# Reading an Interface Through Substitutions: A Minibinder on a NIPSNAP Domain-Containing Protein

The target is a NIPSNAP domain-containing protein from Bacteroidota; the sequence used may be one domain of it.

Target sequence: MKKLLLLVALMSIGNFLFAQKQDNRYFEMRIYYCEPGRLPNLLTRFRDHTTKIFERHGMTNIGYWVPVQNDKNALYYVLAYPSKEARDASWKAFGADPEWKKVSEESQRDGKIVAKVESIFMNATDFSPKIKGKVKNPERMFELRIYTGTPNNIDNVLARFRNHTTKLFKKHGMENIAYWKSIEKEGTQSRLVYILAHKSEEAGKASFDAFRKDEKWIKVRDESEKNGKIVEKVESIYMTPTDFSTIR

Starting binder sequence: NKAVEKKLEELADEIYELQQELDQVFFDVEDKGKMTDADEKKADKLEKQIDELTKEYYAYKAANA

All structures and outcomes here are computed, not measured: the effect of each sequence change is inferred from how a structure prediction model scores the interface.

## 1. Leucine in place of Phe26

Trial 1 places leucine in place of Phe26, on the binder's first helix. The substitution ranks worse, and the parent sequence stays as it was. Phe26 lies against the target's Asp88, Trp91 and Lys92. Leu26 keeps its contacts with Trp91 and Lys92 but loses Asp88, and the neighboring binder residue Glu30 no longer rests against the target's Tyr32. A likely reason is that leucine, though hydrophobic, lacks the broad aromatic face that phenylalanine offers to Trp91 and its surroundings.

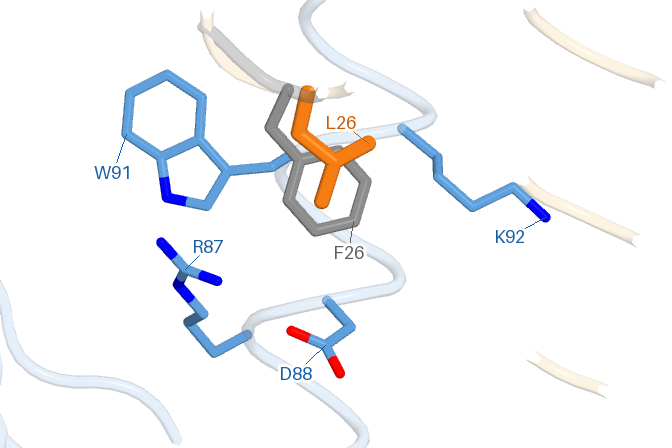
Binder Phe26 (gray) and its leucine replacement (orange) beside target residues Arg87, Asp88, Trp91 and Lys92 (blue). The close-ups each come from a single predicted structure, whose polar contacts are dashed; the description keeps to bonds found in a majority of the models.

## 2. Lysine in place of Asp23

Trial 2 places lysine in place of Asp23, one helical turn before Phe26. This is predicted to impair binding severely, so Asp23 is kept. In the parent sequence, Asp23 forms a salt bridge with the target's Arg87. With lysine there, the model no longer settles on a reliable placement of the binder, so there are no new contacts to read. The charge reversal offers a plausible explanation: a positive side chain would meet the positive Arg87, turning attraction into repulsion.

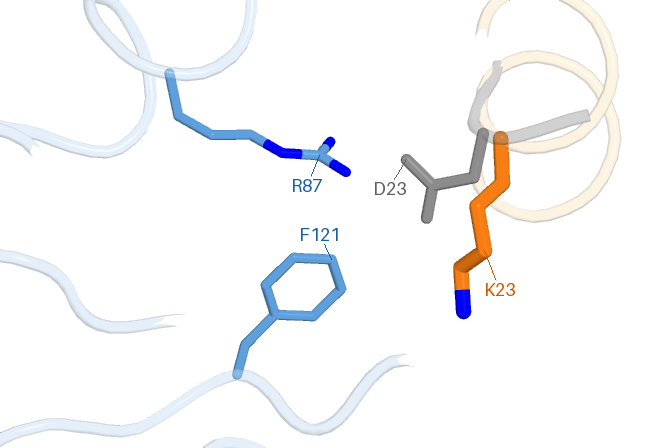
Lysine in place of binder Asp23, laid onto the earlier design's pose, with target residues Arg87 and Phe121.

## 3. Glutamate in place of Asp31

Trial 3 places glutamate in place of Asp31, near the end of the first helix. Predicted binding is weaker, and the parent sequence is unchanged. Asp31 makes a salt bridge with the target's Lys112, while its backbone hydrogen-bonds to the target's Ser104 and Gln108. Glu31 keeps both backbone bonds but only rests against Lys112, without the salt bridge. Elsewhere, binder Glu30 loses its contact with the target's Phe94, and binder Tyr58 loses a hydrogen bond to the target's Glu186. Since the charge is the same, the extra length of glutamate is the likely source of the poorer fit.

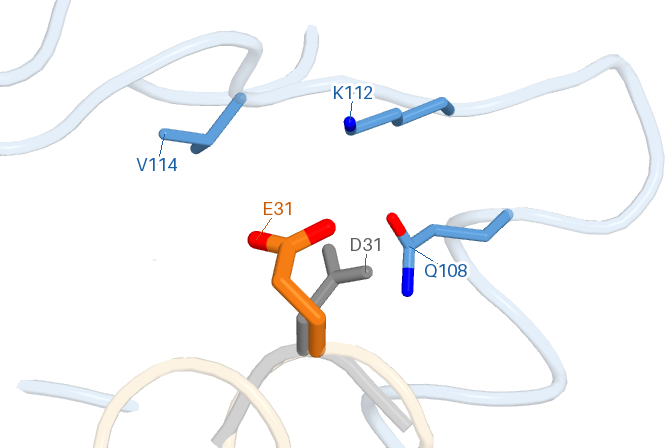
Glutamate in place of binder Asp31, with target residues Gln108, Lys112 and Val114.

## 4. Isoleucine in place of Ala43

Trial 4 places isoleucine in place of Ala43, on the binder's second helix. The substitution ranks better, and Ile43 is carried forward in the new parent sequence. The contacts do not explain the gain. Both alanine and isoleucine make only slight contact with the target's Lys92, and binder Glu47 even loses its salt bridge with that same lysine. Isoleucine is larger and more hydrophobic, but how that helps here is not visible in the interface.

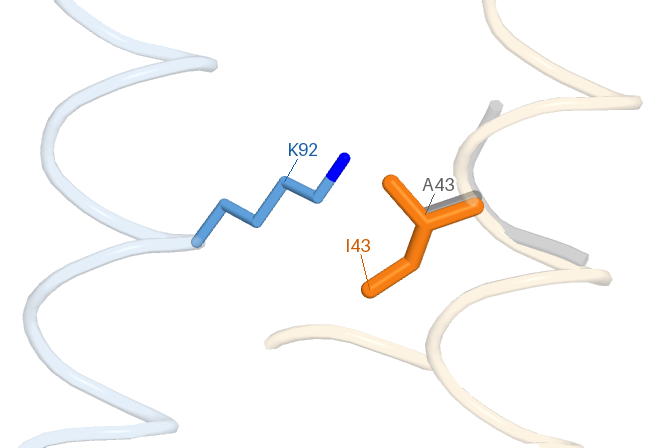
Isoleucine in place of binder Ala43, with target residue Lys92.

## 5. Asparagine in place of Leu22 and Asp31, methionine in place of Glu47

Trial 5 combines three substitutions: asparagine in place of Leu22, asparagine in place of Asp31, and methionine in place of Glu47. Together they are predicted to improve binding, and all three are carried forward.

Leu22 touches the target's Asp88 only lightly; Asn22 has no steady contact. Asn31 gives up the salt bridge with the target's Lys112, but its side chain hydrogen-bonds to the backbone of the target's Val114, and its own backbone still bonds to Ser104 and Gln108. Glu47 sits close to the like-charged Asp88 of the target, whereas Met47 rests against it. Binder Phe27 also gains contacts with the target's Ala115 and Lys116, while binder Gln19 loses a hydrogen bond to Lys84. Relief of the repulsion at Asp88 may contribute, but the trial cannot divide the gain among its three changes.

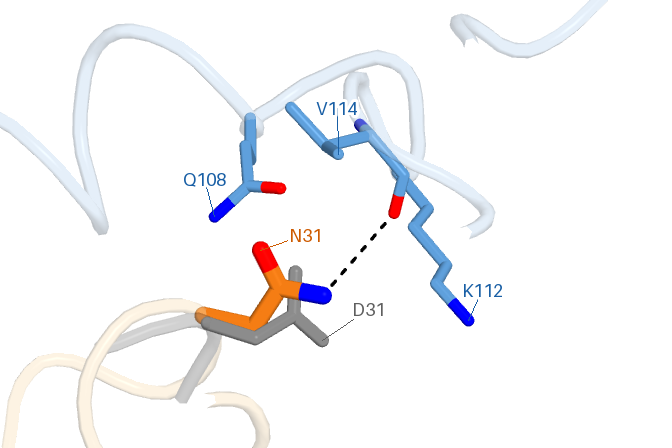
Asparagine in place of binder Asp31, with target residues Gln108, Lys112 and Val114.

## 6. Histidine in place of Met35

Trial 6 places histidine in place of Met35, in the loop between the helices. It ranks far worse, and Met35 remains. The methionine lies against the target's Lys92 and Ala96, and its backbone pairs with that of the target's Gly95. With histidine, no dependable pose emerges. Histidine is more polar than methionine, so a probable cause is the loss of a flexible, hydrophobic side chain next to Ala96.

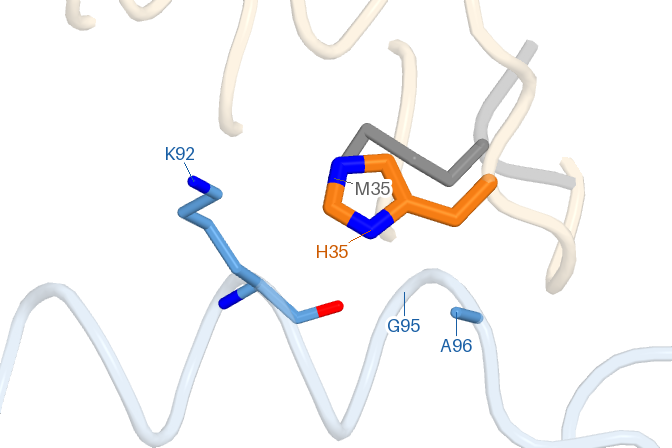
Histidine in place of binder Met35, laid onto the earlier design's pose, with target residues Lys92, Gly95 and Ala96.

## 7. Tyrosine in place of Gln24, aspartate in place of Asn31, glutamate in place of Met47

Trial 7 makes three substitutions: tyrosine in place of Gln24, aspartate in place of Asn31, and glutamate in place of Met47. The last two restore residues of the starting design. The combination is predicted to diminish binding greatly, and none of it is kept. Gln24 has no steady contact with the target, while Asn31 bonds to the target's Ser104, Gln108 and Val114, and Met47 rests against Asp88. The model offers no trustworthy placement for the variant. Glu47 would again bring negative charge near Asp88, which may be part of the cost, but the three changes cannot be separated.

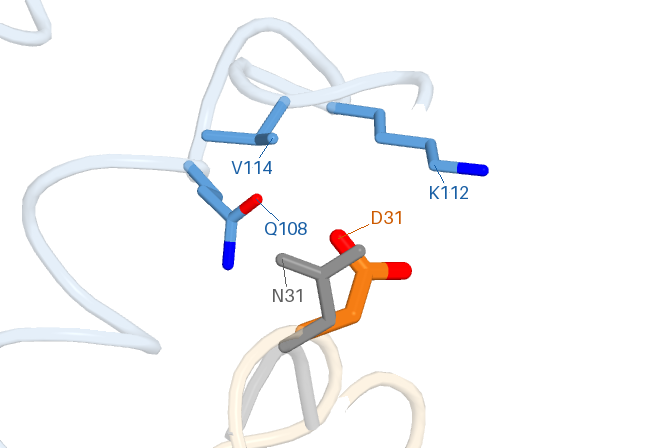
Aspartate in place of binder Asn31, laid onto the earlier design's pose, with target residues Gln108, Lys112 and Val114.

## 8. Tyrosine in place of Glu40

Trial 8 places tyrosine in place of Glu40, early in the second helix. The substitution is predicted to be harmless, bringing neither gain nor loss, and the parent sequence keeps Glu40. The glutamate lies along the target's Lys92 and forms a salt bridge with it. Tyr40 gives that up for a slight contact with the target's Ala96. The even result suggests that this particular charge pair adds little to the predicted binding.

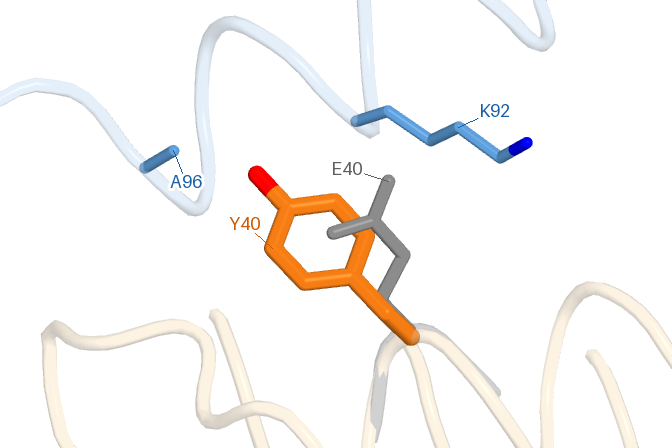
Tyrosine in place of binder Glu40, with target residues Lys92 and Ala96.

## 9. Phenylalanine in place of Tyr16

Trial 9 places phenylalanine in place of Tyr16, on the first helix. Predicted binding is essentially unchanged, and Tyr16 stays. Both side chains lie against the target's Lys185. The two differ only by a hydroxyl group, so the aromatic ring probably supplies whatever this position contributes.

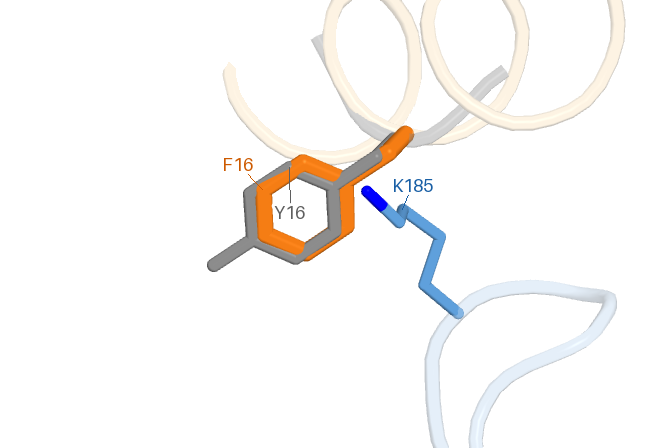
Phenylalanine in place of binder Tyr16, with target residue Lys185.

## 10. Alanine in place of Val29

Trial 10 places alanine in place of Val29, toward the end of the first helix. The substitution is predicted to be harmful, and Val29 is retained. Valine rests against the target's Gly95; alanine has no steady contact with the target. Binder Met35 shifts from Lys92 toward Gly95, and binder Glu40 loses its contacts with Lys92. The simplest inference is that alanine is too small to fill the space beside Gly95.

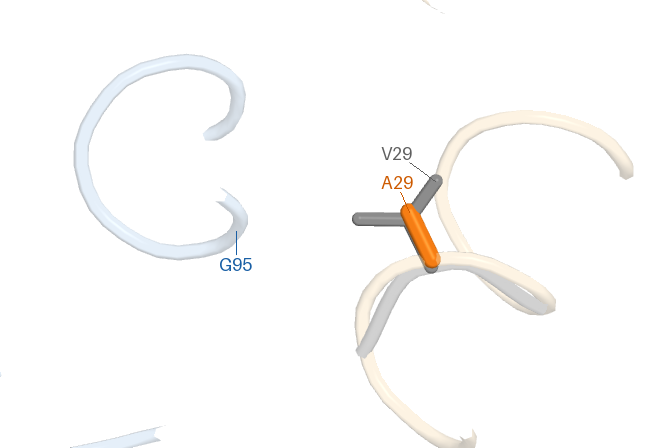
Alanine in place of binder Val29, with target residue Gly95.

## 11. Proline in place of Glu30, glutamine in place of Met35, glutamate in place of Tyr58

Trial 11 joins three substitutions: proline in place of Glu30, glutamine in place of Met35, and glutamate in place of Tyr58. Together they rank far worse, and the parent sequence is unaltered. Glu30 has a salt bridge with the target's Arg30, a hydrogen bond to Tyr32, contacts with Trp91 and Trp100, and a backbone hydrogen bond to Trp100. Met35 lies against Lys92 and Ala96, and Tyr58 against Glu186. None of these contacts can be traced in the variant, which has no reliable pose. Proline cannot carry glutamate's charge and tends to disrupt helices, a likely problem at Glu30, but the trial does not isolate it.

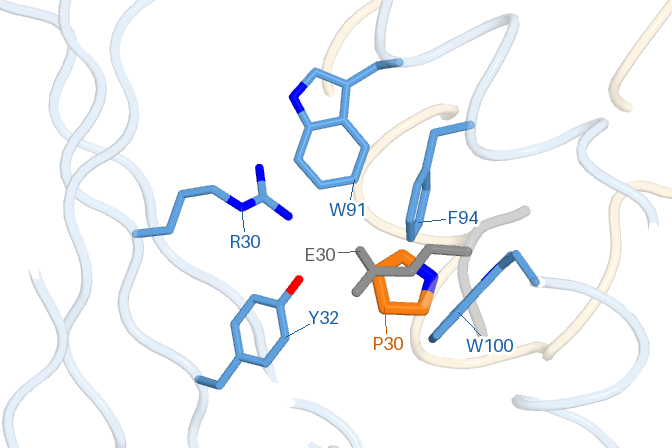
Proline in place of binder Glu30, with target residues Arg30, Tyr32, Trp91, Phe94 and Trp100.

## 12. Leucine in place of Asn22

Trial 12 places leucine in place of Asn22, restoring the starting design's residue while Asn31 and Met47 remain. Predicted binding is stronger, and Leu22 enters the parent sequence. Asn22 has no steady contact, whereas Leu22 now rests against the target's Asp88. Binder Gln19 gains hydrogen bonds to the target's Lys84 and Asp88. There are losses too: binder Asp13 gives up its salt bridge with Lys185, Ile15 its contact with Glu186, and Asn31 its backbone bond to Ser104. The larger hydrophobic side chain seems to suit this spot better than a polar one that touches nothing.

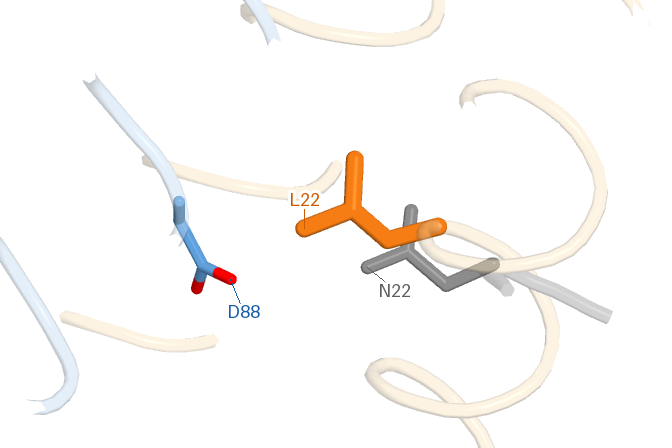
Leucine in place of binder Asn22, with target residue Asp88.

## 13. Arginine in place of Lys34

Trial 13 places arginine in place of Lys34, in the loop before Met35. The change makes no real difference to the predicted ranking, and Lys34 is kept. Lysine makes only light contact with the target's Gly95 and Lys101; arginine rests more fully against Lys101. Both partners are positively charged, which may be why the added contact brings no benefit.

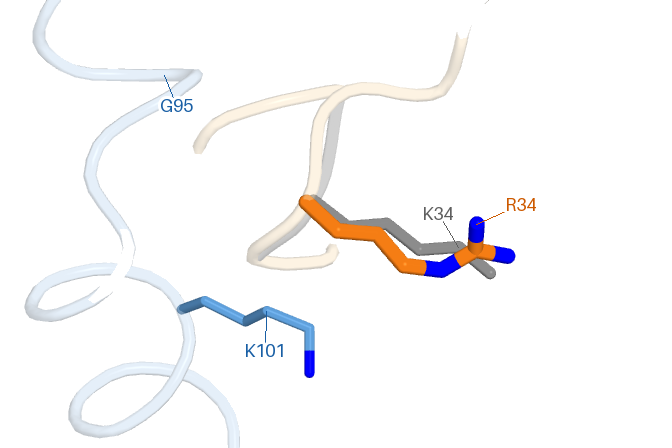
Arginine in place of binder Lys34, with target residues Gly95 and Lys101.

## 14. Lysine in place of Phe26

Trial 14 returns to position 26, with lysine in place of the phenylalanine. The substitution is predicted to be very harmful, and Phe26 stays. The aromatic contacts with the target's Asp88, Trp91 and Lys92 have no readable successor, because the model cannot place the variant with confidence. Lysine removes the aromatic ring and brings a positive charge toward the positive Lys92, a reasonable explanation for so large a loss.

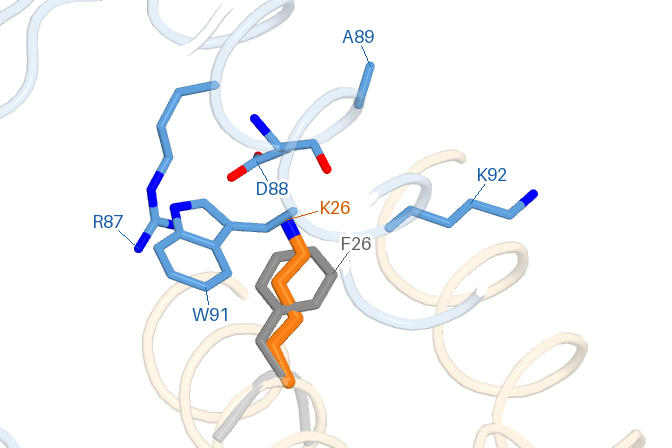
Lysine in place of binder Phe26, laid onto the earlier design's pose, with target residues Arg87, Asp88, Ala89, Trp91 and Lys92.

## 15. Phenylalanine in place of Tyr16, aspartate in place of Glu30, histidine in place of Lys32

Trial 15 combines phenylalanine in place of Tyr16, aspartate in place of Glu30, and histidine in place of Lys32. Predicted binding is much weaker, and the parent sequence stands. Phe16 still rests against the target's Lys185, as it did when tested alone without penalty. Residue 32 touches the target's Ser104 only lightly, before and after. The clear change is at position 30: Asp30 keeps its contact with the target's Phe94 and its backbone bond to Trp100, but loses the salt bridge with Arg30, the hydrogen bond to Tyr32 and the contact with Trp100. Aspartate's shorter side chain is the probable reason for those losses, though histidine's share of the result remains untested.

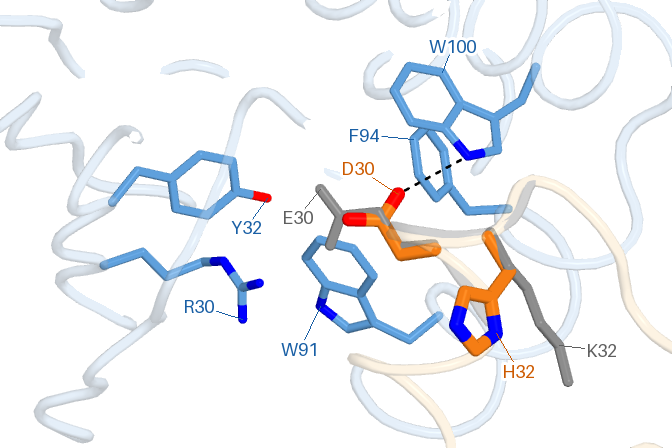
Aspartate in place of binder Glu30 and histidine in place of binder Lys32, with target residues Arg30, Tyr32, Trp91, Phe94 and Trp100.

## 16. Lysine in place of Gln19, leucine in place of Phe26, arginine in place of Met35

Trial 16 brings together lysine in place of Gln19, leucine in place of Phe26, and arginine in place of Met35. The set is predicted to impair binding severely, and none of it is adopted. Lys19 trades hydrogen bonds to the target's Lys84 and Asp88 for a salt bridge with Glu186. Leu26 keeps only Trp91. Arg35 still reaches Lys92 and Ala96 and retains the backbone pairing with Gly95. Leu22 also loses its contact with Asp88. Leucine at position 26 was unfavorable alone, so it may account for part of the loss; the rest cannot be assigned.

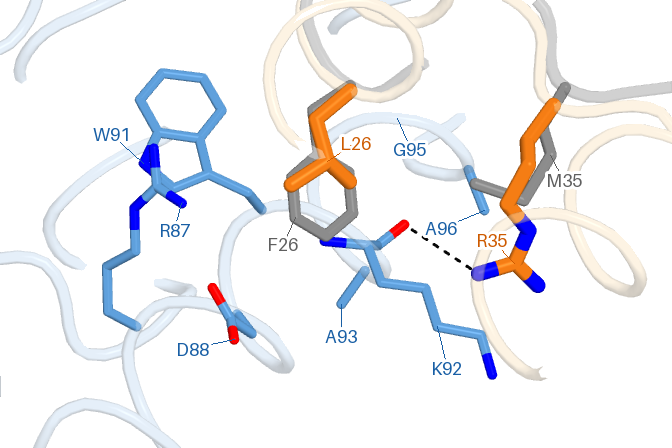
Leucine in place of binder Phe26 and arginine in place of binder Met35, with target residues Arg87, Asp88, Trp91, Lys92, Ala93, Gly95 and Ala96.

## 17. Isoleucine in place of Phe26

Trial 17 places isoleucine in place of Phe26. It ranks worse, and the parent sequence keeps its phenylalanine. Ile26 holds on to the target's Trp91 but loses Asp88 and Lys92, and binder Glu30 again loses its contact with Tyr32. As with leucine, the likely shortfall is the missing aromatic ring, since hydrophobic character alone does not preserve the ranking.

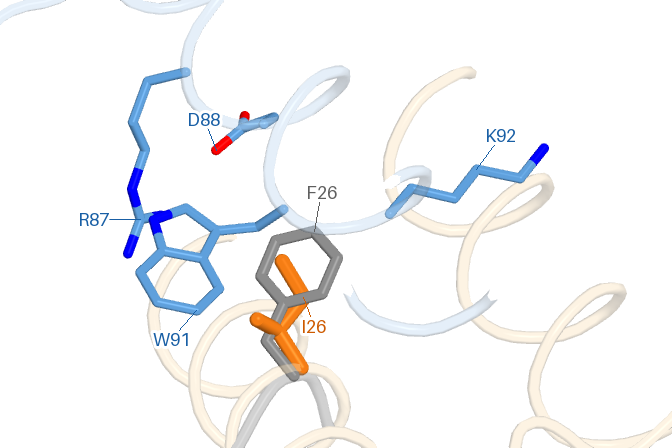
Isoleucine in place of binder Phe26, with target residues Arg87, Asp88, Trp91 and Lys92.

## The resulting design

The best design is the parent sequence established in trial 12. It differs from the starting design by Asn31, Ile43 and Met47, and its predicted binding is far stronger.

Final binder sequence: NKAVEKKLEELADEIYELQQELDQVFFDVENKGKMTDADEKKIDKLMKQIDELTKEYYAYKAANA

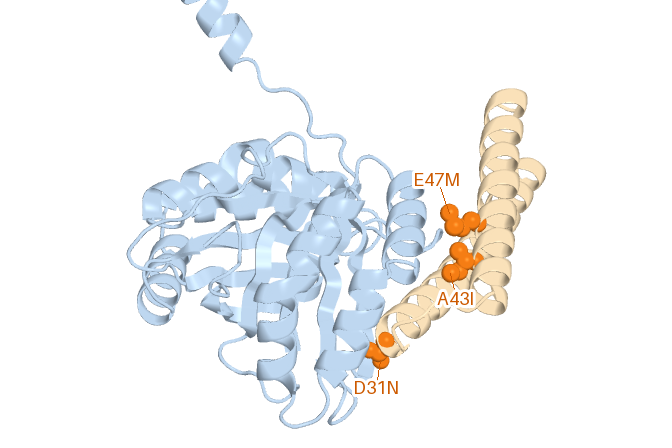
The whole final complex, with the target in pale blue, the binder in pale orange, and side chains that differ from the starting design as orange spheres.

## What this target wants from a binder

The predictions favor a first helix that alternates hydrophobic and acidic contacts. Position 26 needs an aromatic side chain against the target's Trp91 and its neighbors: leucine and isoleucine each weaken the prediction, and lysine ruins it. Position 22 favors leucine over asparagine beside Asp88, and position 29 favors valine over alanine beside Gly95.

Acidic residues suit the target's arginines. Asp23 pairs with Arg87, and lysine there is strongly disfavored. Glu30 pairs with Arg30 and also reaches Tyr32; aspartate and proline appeared there only in poor combinations, so the case for glutamate is strong but not isolated.

In the loop, position 35 favors methionine. Histidine alone is very unfavorable, while glutamine and arginine failed only alongside other changes. At position 31, glutamate is worse than aspartate. Asparagine belongs to the best design, as does methionine at position 47 near Asp88, but neither was tested alone. Isoleucine at position 43 is favored for reasons the contacts do not show.

Positions 16, 34 and 40 tolerate the single changes tried. The main things to avoid are positive charge facing Arg87 or Lys92, and small or polar side chains where the target offers a hydrophobic contact.